# Substitutions in a minibinder against a Brumimicrobium aurantiacum T9SS protein

The starting design was a helical, 93-residue minibinder that sat against the strands and an adjoining loop of its target, the T9SS C-terminal target domain-containing protein from Brumimicrobium aurantiacum. All structures and effects on binding described here came from computational prediction, not laboratory measurement.

Target sequence, possibly a single domain of the protein: MTSSGICYPNPASNAHILVVNGFEQKKLIVELFDLQGRRLETIYNGVADKKQTFEINVSHLNSGMYFYSVKSEGIHKSIRFIKQ

Starting binder sequence: SKELKRKIIKGLFSIIERKEGKDSAEYKYLKKLYKKAYGKDIDEISDKTLSRYEGLGEKYYKKYAKERGFDDEDDENTQLVGILSLATILINQ

Structure prediction before any mutation:
Amino acid sequence: MTSSGICYPNPASNAHILVVNGFEQKKLIVELFDLQGRRLETIYNGVADKKQTFEINVSHLNSGMYFYSVKSEGIHKSIRFIKQ
Amino acid sequence: SKELKRKIIKGLFSIIERKEGKDSAEYKYLKKLYKKAYGKDIDEISDKTLSRYEGLGEKYYKKYAKERGFDDEDDENTQLVGILSLATILINQ
């Protein structure tokens, strides 16, 4: 099963949606980082459904580039976005 | 050292240019950051000069990515995050 992740809209203004797939019944950790490597938020830490959808408010972030780190059982995906 | 840092940054720019192109949001982000930090346009440095340091850039971003847990040799998006993050940190120092 192929894991994947996407967020939209990108660029984001106030909020956007992060969708991650392929982690059904696995431990899933989703974290928001800035490009200086600081962890800004923990979005999710638990057992995943087949498809996880996260509505995330980003209105508090300064304009710039950010990423979500998605980790599960030896798999690591990164999803970049631009905050306007 | 400042000399080593500057060489690594050049290598990282060359890697981003090769992977994403100068029109990419990633390259433009770093270019803007570089101009703010150094008062200079990275495009004044030739592509040939930048590419001279790609090996150095690659060595350091892989080390950084492994130390930070951003390493996944099979995921290009995770590689790009490591490159962008290291470049951001070095430029802001």
């Amino acid at each position: 099963m192929t894991s994947s992740g996407i967020c939209y809209p990108n660029p984001a203004s106030n909020a956007h949606i992060l969708v991650v797939n392929g982690f059904e019944q696995k431990k899933l950790i989703v974290e928001l980082f800035d490009l200086q490597g600081r962890r800004l938020e923990t979005i999710y830490n638990g057992v995943a459904d087949k498809k996880q959808t996260f509505e995330i408010n980003v209105s508090h972030l300064n304009s710039g580039m950010y990423f979500y780190s998605v980790k599960s059982e030896g798999i690591h995906k990164s999803i970049r976005f631009i905050k306007q | 050292s400042k000399e080593l840092k500057r060489k690594i940054i050049k290598g990282l720019f060359s890697i981003i240019e090769r992977k994403e192109g100068k029109d990419s949001a990633e390259y433009k982000y770093l270019k803007k950051l570089y101009k703010k930090a150094y008062g200079k346009d990275i495009d004044e440095i030739s592509d040939k000069t930048l590419s001279r340091y790609e090996g150095l850039g690659e060595k350091y971003y892989k080390k950084y990515a492994k130390e930070r847990g951003f390493d996944d040799e099979d995921d290009e998006n995770t590689q790009l995050v490591g490159i962008l993050s290291l470049a951001t940190i070095l430029i802001n120092q």

Binder helix 4 supplied most of the interface. Its N77 and T78 hydrogen-bonded to target R80 and S78, respectively, while its L80 and V81 lay against target R80, with V81 also meeting target F67. Further along, binder L84, S85, T88 and I89 met the target loop at L35 and Q36.

From helix 2, binder E26 formed a salt bridge with target R80, and binder Y29 rested on target L35 and M65. Binder R68, in helix 3, hydrogen-bonded to the backbone of target G37. In the following binder loop, F70 leaned on target F67 and H76, and D75 paired with target K77.

Each trial applied substitutions to the incumbent, meaning the best binder so far.

## Trial 1: D75F and I89S

D75F with I89S was a predicted regression from the starting design. Binder D75 had formed a salt bridge with target K77, and binder I89 had rested on target Q36. The variant could not be placed confidently. Losing either the charge pair or the nonpolar contact may have been responsible.

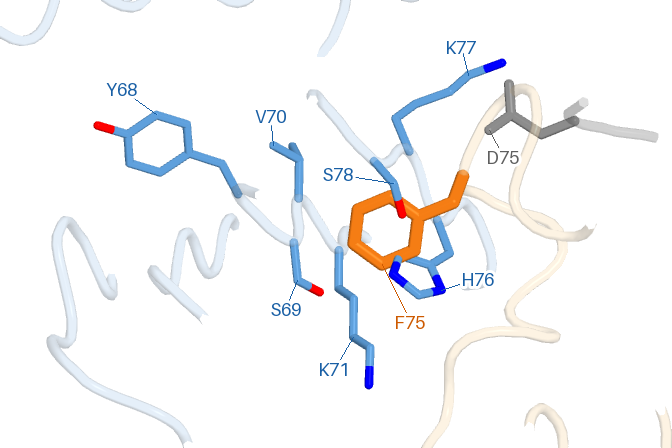
D75F overlaid on the earlier pose near target H76, K77 and S78, with the old side chain gray, the new one orange and target residues blue. Only one of the repeated predictions is pictured each time, with dashes for its possible hydrogen bonds; the text follows the consensus of the predictions, so the two can differ.

## Trial 2: N77E and V81A

Judged against the incumbent, N77E with V81A conferred greatly diminished predicted binding. Binder N77 had hydrogen-bonded to target R80, and binder V81 had fitted against target F67 and R80. No reliable pose emerged. Alanine may have left a gap that outweighed any attraction between the new glutamate and the target arginine.

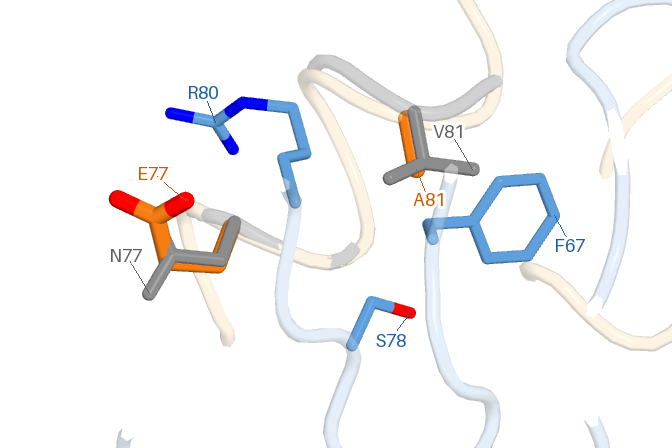
N77E and V81A overlaid on the earlier pose, with target F67, S78 and R80.

## Trial 3: V81L and L84A

Carrying V81L and L84A, the binder was predicted to be weaker than the incumbent. The original helix 4 residues had covered target F67, R80 and L35, and the variant's placement was uncertain. Leucine may have crowded the valine's site, or alanine may have been too short to reach target L35.

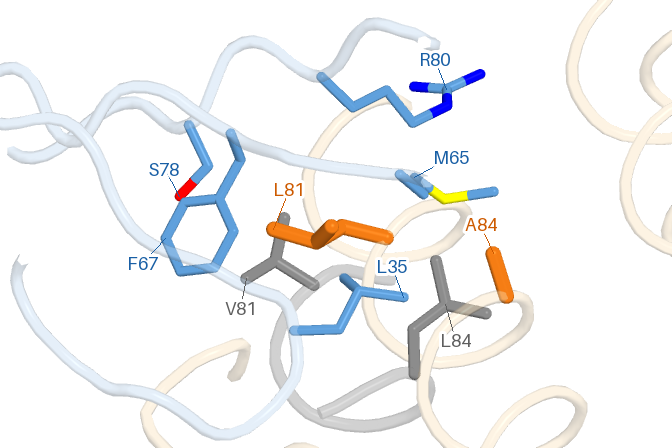
V81L and L84A with target L35, M65, F67, S78 and R80.

## Trial 4: F70Y and D75S

When F70Y and D75S were applied, predicted binding went down sharply. In the binder loop, F70 had contacted the rings of target F67 and H76, and D75 had paired with target K77. Tyrosine added a hydroxyl that can be costly to bury, and serine removed a charge, but without a dependable pose neither explanation could be preferred.

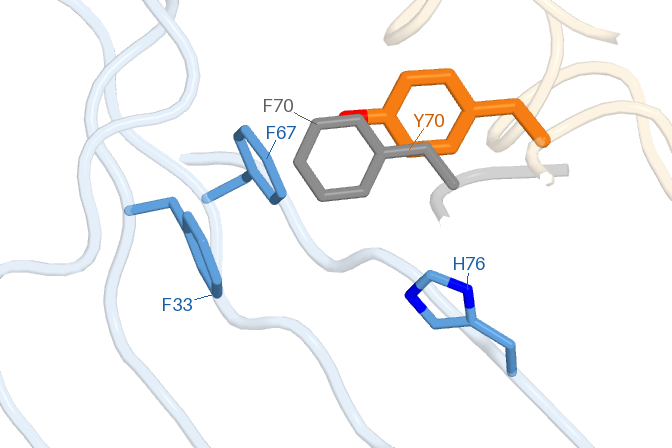
F70Y with target F33, F67 and H76.

## Trial 5: E26I

In the prediction, E26I appeared to compromise binding severely. Binder E26, in helix 2, had lain against target M65 and formed a salt bridge with target R80. This substitution alone left the binding mode unresolved. Isoleucine offers nonpolar surface but no charge, which suggested that the salt bridge was an important anchor.

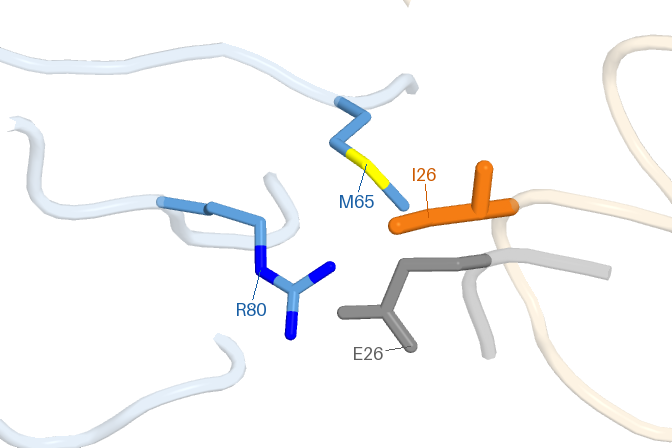
E26I with target M65 and R80.

## Trial 6: A25P and D72N

A25P with D72N was a predicted improvement on the incumbent, and both were carried forward. In binder helix 2, proline only grazed target M65 and I82, as alanine had. In the binder loop, D72 had made marginal contact with target H76, whereas N72 hydrogen-bonded to its backbone. An amide can donate a hydrogen bond that a carboxylate cannot, and proline may have steadied the start of its helix, but neither effect was isolated.

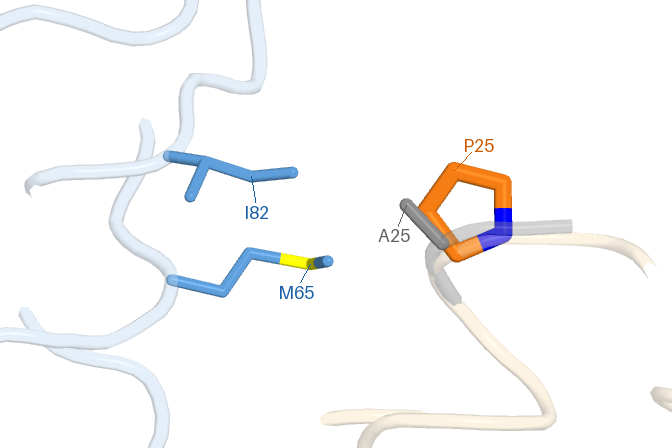
A25P with target M65 and I82.

## Trial 7: L80I

Judged against the incumbent, L80I conferred improved predicted binding and was kept. Both side chains lay against target R80 from helix 4. Elsewhere, binder E20 gained a salt bridge with that arginine, while binder G69, F70 and V81 lost contacts with target K71, H76 and S78, respectively. Isoleucine's different branching may have favored a better arrangement around the arginine, although the local contact alone did not explain the gain.

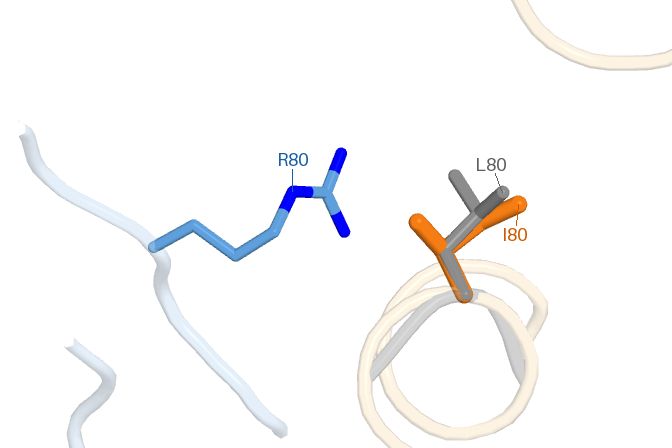
L80I with target R80.

## Trial 8: I80E and N92Y

Carrying I80E and N92Y, the binder was modelled as far weaker than the incumbent. Binder I80 had rested on target R80, while binder N92, at the end of helix 4, had only brushed target Q36. The variant had no trustworthy pose. With binder E20 and E26 already pairing with the arginine, another acid may have added repulsion at the cost of packing, though tyrosine could also have contributed.

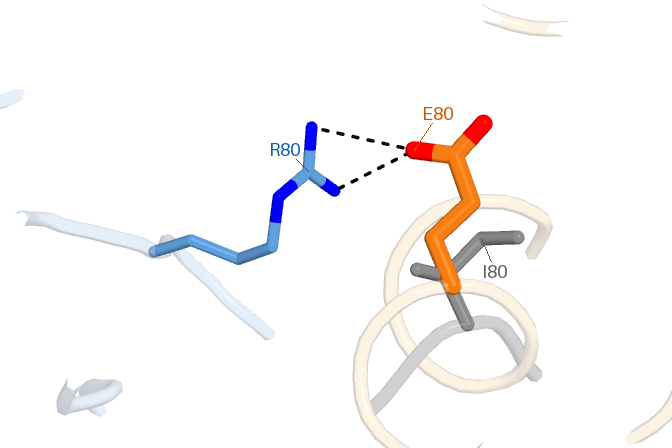
I80E with target R80.

## Trial 9: R18K and S85M

When R18K and S85M were applied, predicted binding went up, and both entered the incumbent. Binder position 18, in helix 1, made no lasting target contact with either side chain. In helix 4, S85 had hydrogen-bonded to the backbone of target L35, whereas methionine spread over target L35, G37 and F67.

Binder F70 regained contact with target H76 but left target G37, and binder N77 lost a backbone hydrogen bond to target R80. The added nonpolar packing was a plausible source of the gain, though an indirect effect of R18K remained possible.

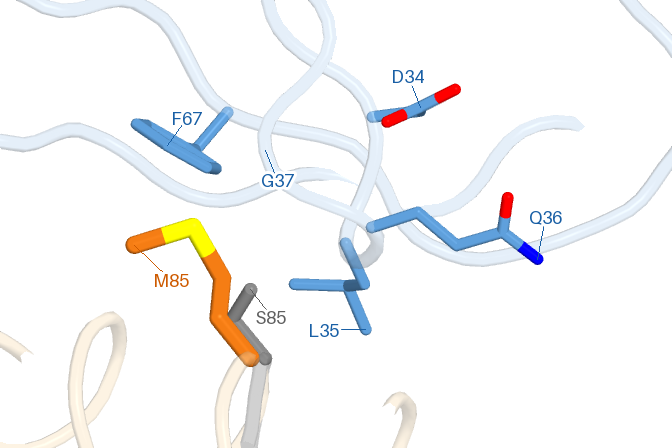
S85M with target D34, L35, Q36, G37 and F67.

## Trial 10: R68Q and T88I

As computed, R68Q with T88I appeared to compromise binding heavily. Binder R68 had hydrogen-bonded to the backbone of target G37, and binder T88 had touched target L35, so both substitutions faced the same target loop. The new arrangement was too uncertain to interpret. Glutamine may have lacked the reach, or isoleucine may have been too bulky.

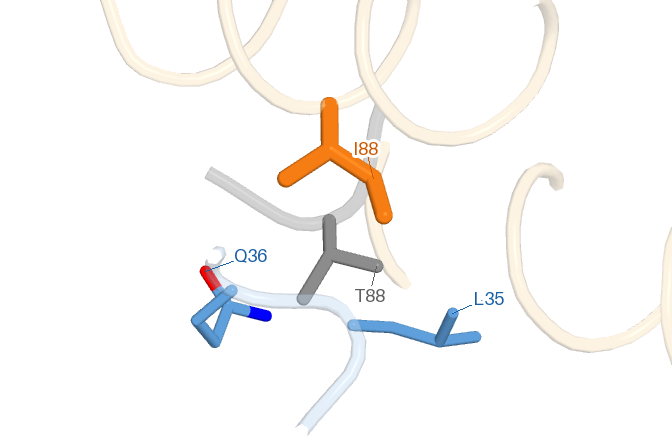
T88I with target L35 and Q36.

## Trial 11: N72S and D75Y

N72S with D75Y was a large predicted regression from the incumbent. Binder S72 preserved the hydrogen bond to the backbone of target H76 and added packing there. Binder Y75, however, made no stable contact, giving up aspartate's packing and salt bridge with target K77.

Although binder D74 now touched that lysine, binder R68 lost its bond to target G37, and binder F70 left target F33 and F67. This pattern pointed more to position 75 than to 72, without isolating it.

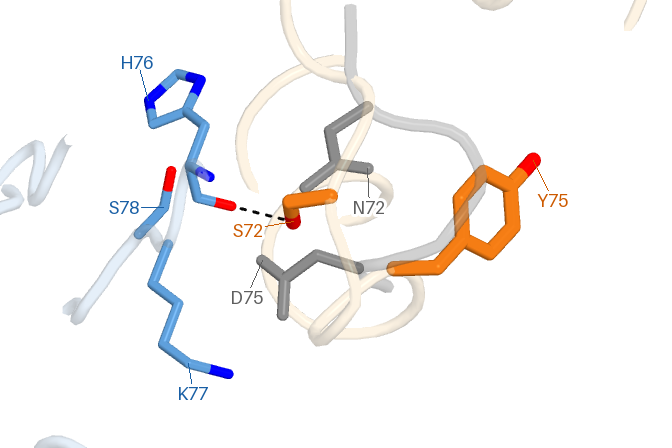
N72S and D75Y with target H76, K77 and S78.

## Trial 12: V81T and L84K

Judged against the incumbent, V81T with L84K conferred much weaker predicted binding. Binder V81 had sat on target F67 and R80, and binder L84 on target L35. No convincing pose was found. A hydroxyl and a positive charge probably suited this largely nonpolar patch poorly.

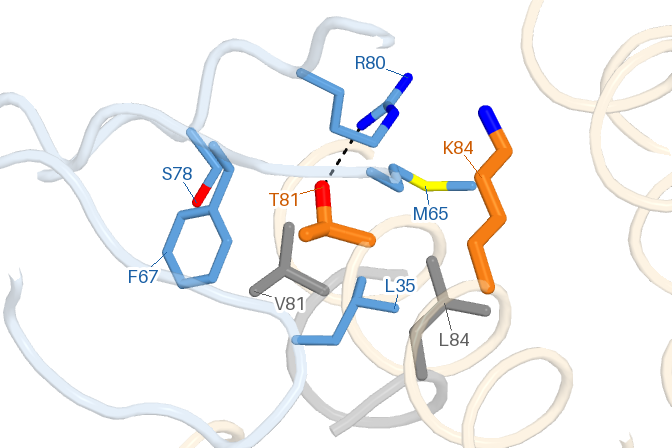
V81T and L84K with target L35, M65, F67, S78 and R80.

## Trial 13: D75I and I89M

Carrying D75I and I89M, the binder was expected to be much weaker than the incumbent. The new loop isoleucine still touched target K77 but could not form the salt bridge. In helix 4, methionine lost the faint contact of binder I89 with target Q36. Binder R68, F70 and N72 also lost interactions with target G37, F33 and H76, respectively, suggesting that the surrounding loop had loosened.

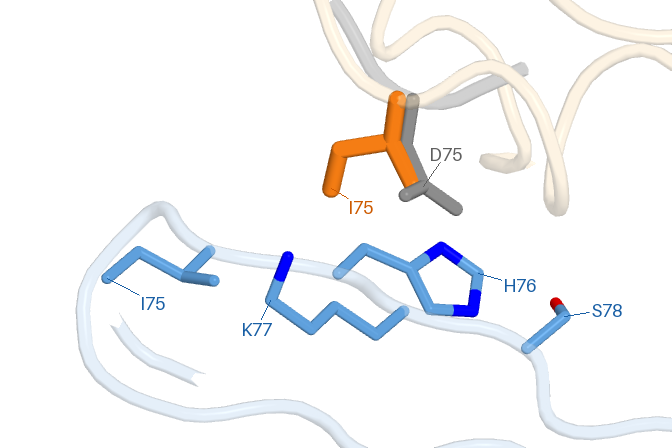
D75I with target I75, H76, K77 and S78.

## Trial 14: E20A and D75F

When E20A and D75F were applied, predicted binding fell steeply. Binder E20, in helix 1, and binder D75 had formed salt bridges with target R80 and K77, respectively, and neither replacement kept a steady contact. Binder N77 regained a backbone hydrogen bond to target R80 but left target S78, while binder R68 and F70 again lost their links to target G37 and F33. Reduced charge complementarity was a likely cause, though each substitution's share was unknown.

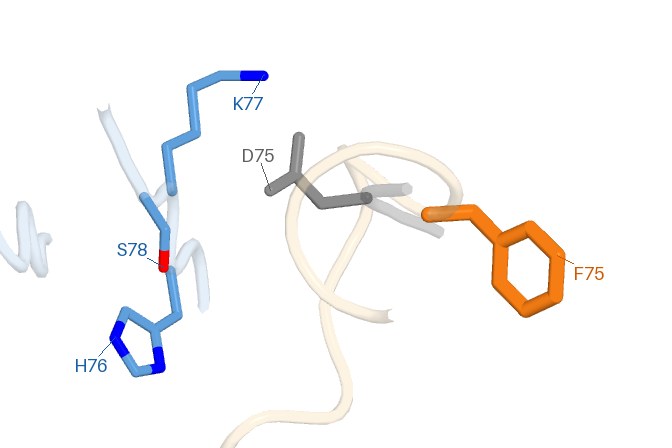
D75F with target H76, K77 and S78.

## Trial 15: T78D and M85S

In the prediction, T78D with M85S appeared to boost binding, and both were retained. Binder T78, early in helix 4, had hydrogen-bonded to the side chain and backbone of target S78. Aspartate kept those bonds, added one to target H76, and lay against target H76 and K77. Binder position 85 returned to serine, trading methionine's packing for the bond to the backbone of target L35.

Binder D75 exchanged its salt bridge for a hydrogen bond to the backbone of target S78, and binder I89 settled against target Q36. Since methionine had been part of an earlier gain, the richer polar network seemed the likelier explanation, but the substitutions were not tested separately.

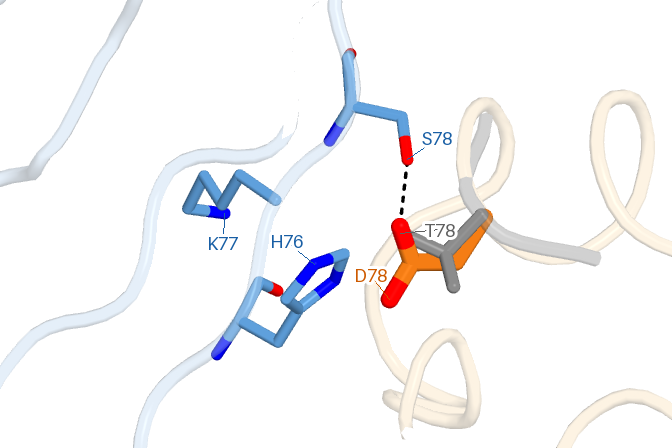
T78D with target H76, K77 and S78.

## Trial 16: E26Q and D78E

E26Q with D78E was a major predicted regression from the incumbent. Binder E26 had paired with target R80, and binder D78 had engaged target H76, K77 and S78. The variant's position could not be established. Removing the charge at 26 echoed trial 5, and the longer acid at 78 may have overshot its hydrogen-bond partners.

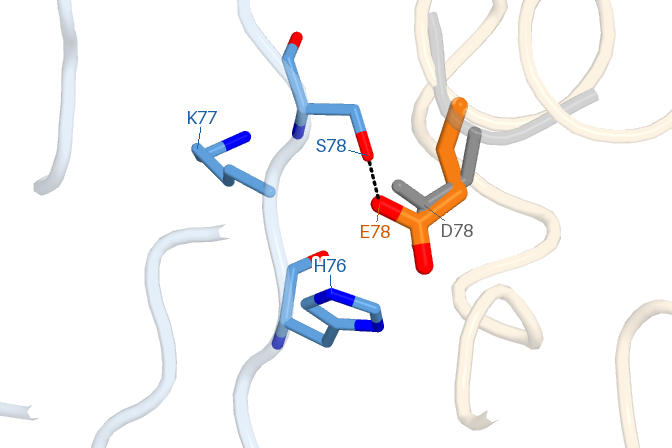
D78E with target H76, K77 and S78.

## Trial 17: N77F

Judged against the incumbent, N77F conferred greatly diminished predicted binding. Binder N77, in helix 4, had touched target S78 and hydrogen-bonded to target R80. Phenylalanine instead contacted target F33, F67, S69, H76, K77 and S78, and the pose shifted.

Helix 2 gained packing on target N10, G64 and R80, but binder P25 left target I82, binder Y29 left target L35, and binder R68 lost its bond to target G37. The ring apparently won its broad contact by displacing the rest of the interface.

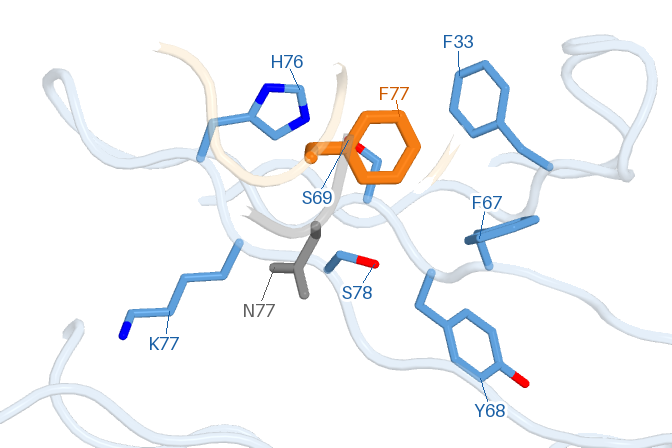
N77F with the old binder overlaid on the new pose, near target F33, F67, S69, H76, K77 and S78.

## The final design

The best design came from trial 15 and was predicted to bind far better than the start. It carried R18K, A25P, D72N, T78D and L80I, with position 85 back at serine, and its modelled interface was confident.

Final binder sequence: SKELKRKIIKGLFSIIEKKEGKDSPEYKYLKKLYKKAYGKDIDEISDKTLSRYEGLGEKYYKKYAKERGFDNEDDENDQIVGILSLATILINQ

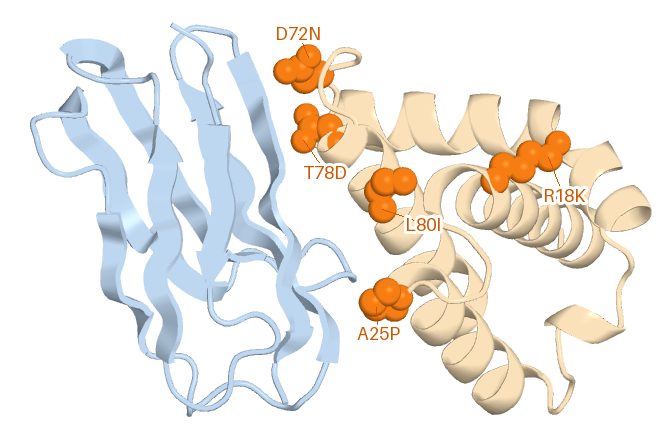
The final complex, with the target pale blue, the binder pale orange and side chains that differ from the start as orange spheres.

## What this target wants from a binder

The predictions favored acidic and polar side chains facing the target strand from H76 to R80. Binder E26 paired with target R80, supported by an amide at binder position 77 and isoleucine at 80. Binder N72, D75 and D78 supplied short hydrogen-bonding side chains along the strand. Every variant replacing D75 fared worse, although each carried a second substitution, and the final design used this aspartate without its salt bridge.

Beside that strand, the predictions favored well-fitted nonpolar groups: binder F70 against target F33, F67 and H76, binder V81 against target F67, and binder Y29 and L84 against target L35. Binder R68 held the backbone of target G37, and binder position 85 accommodated either serine or methionine.

The clearest things to avoid were replacing the acid at binder position 26 with isoleucine and putting a large aromatic ring at 77. Paired substitutions also argued against an acid at 80 and against changing the size or polarity of 81 and 84. Extra local contact did not improve predicted binding when it came at the expense of the overall pose.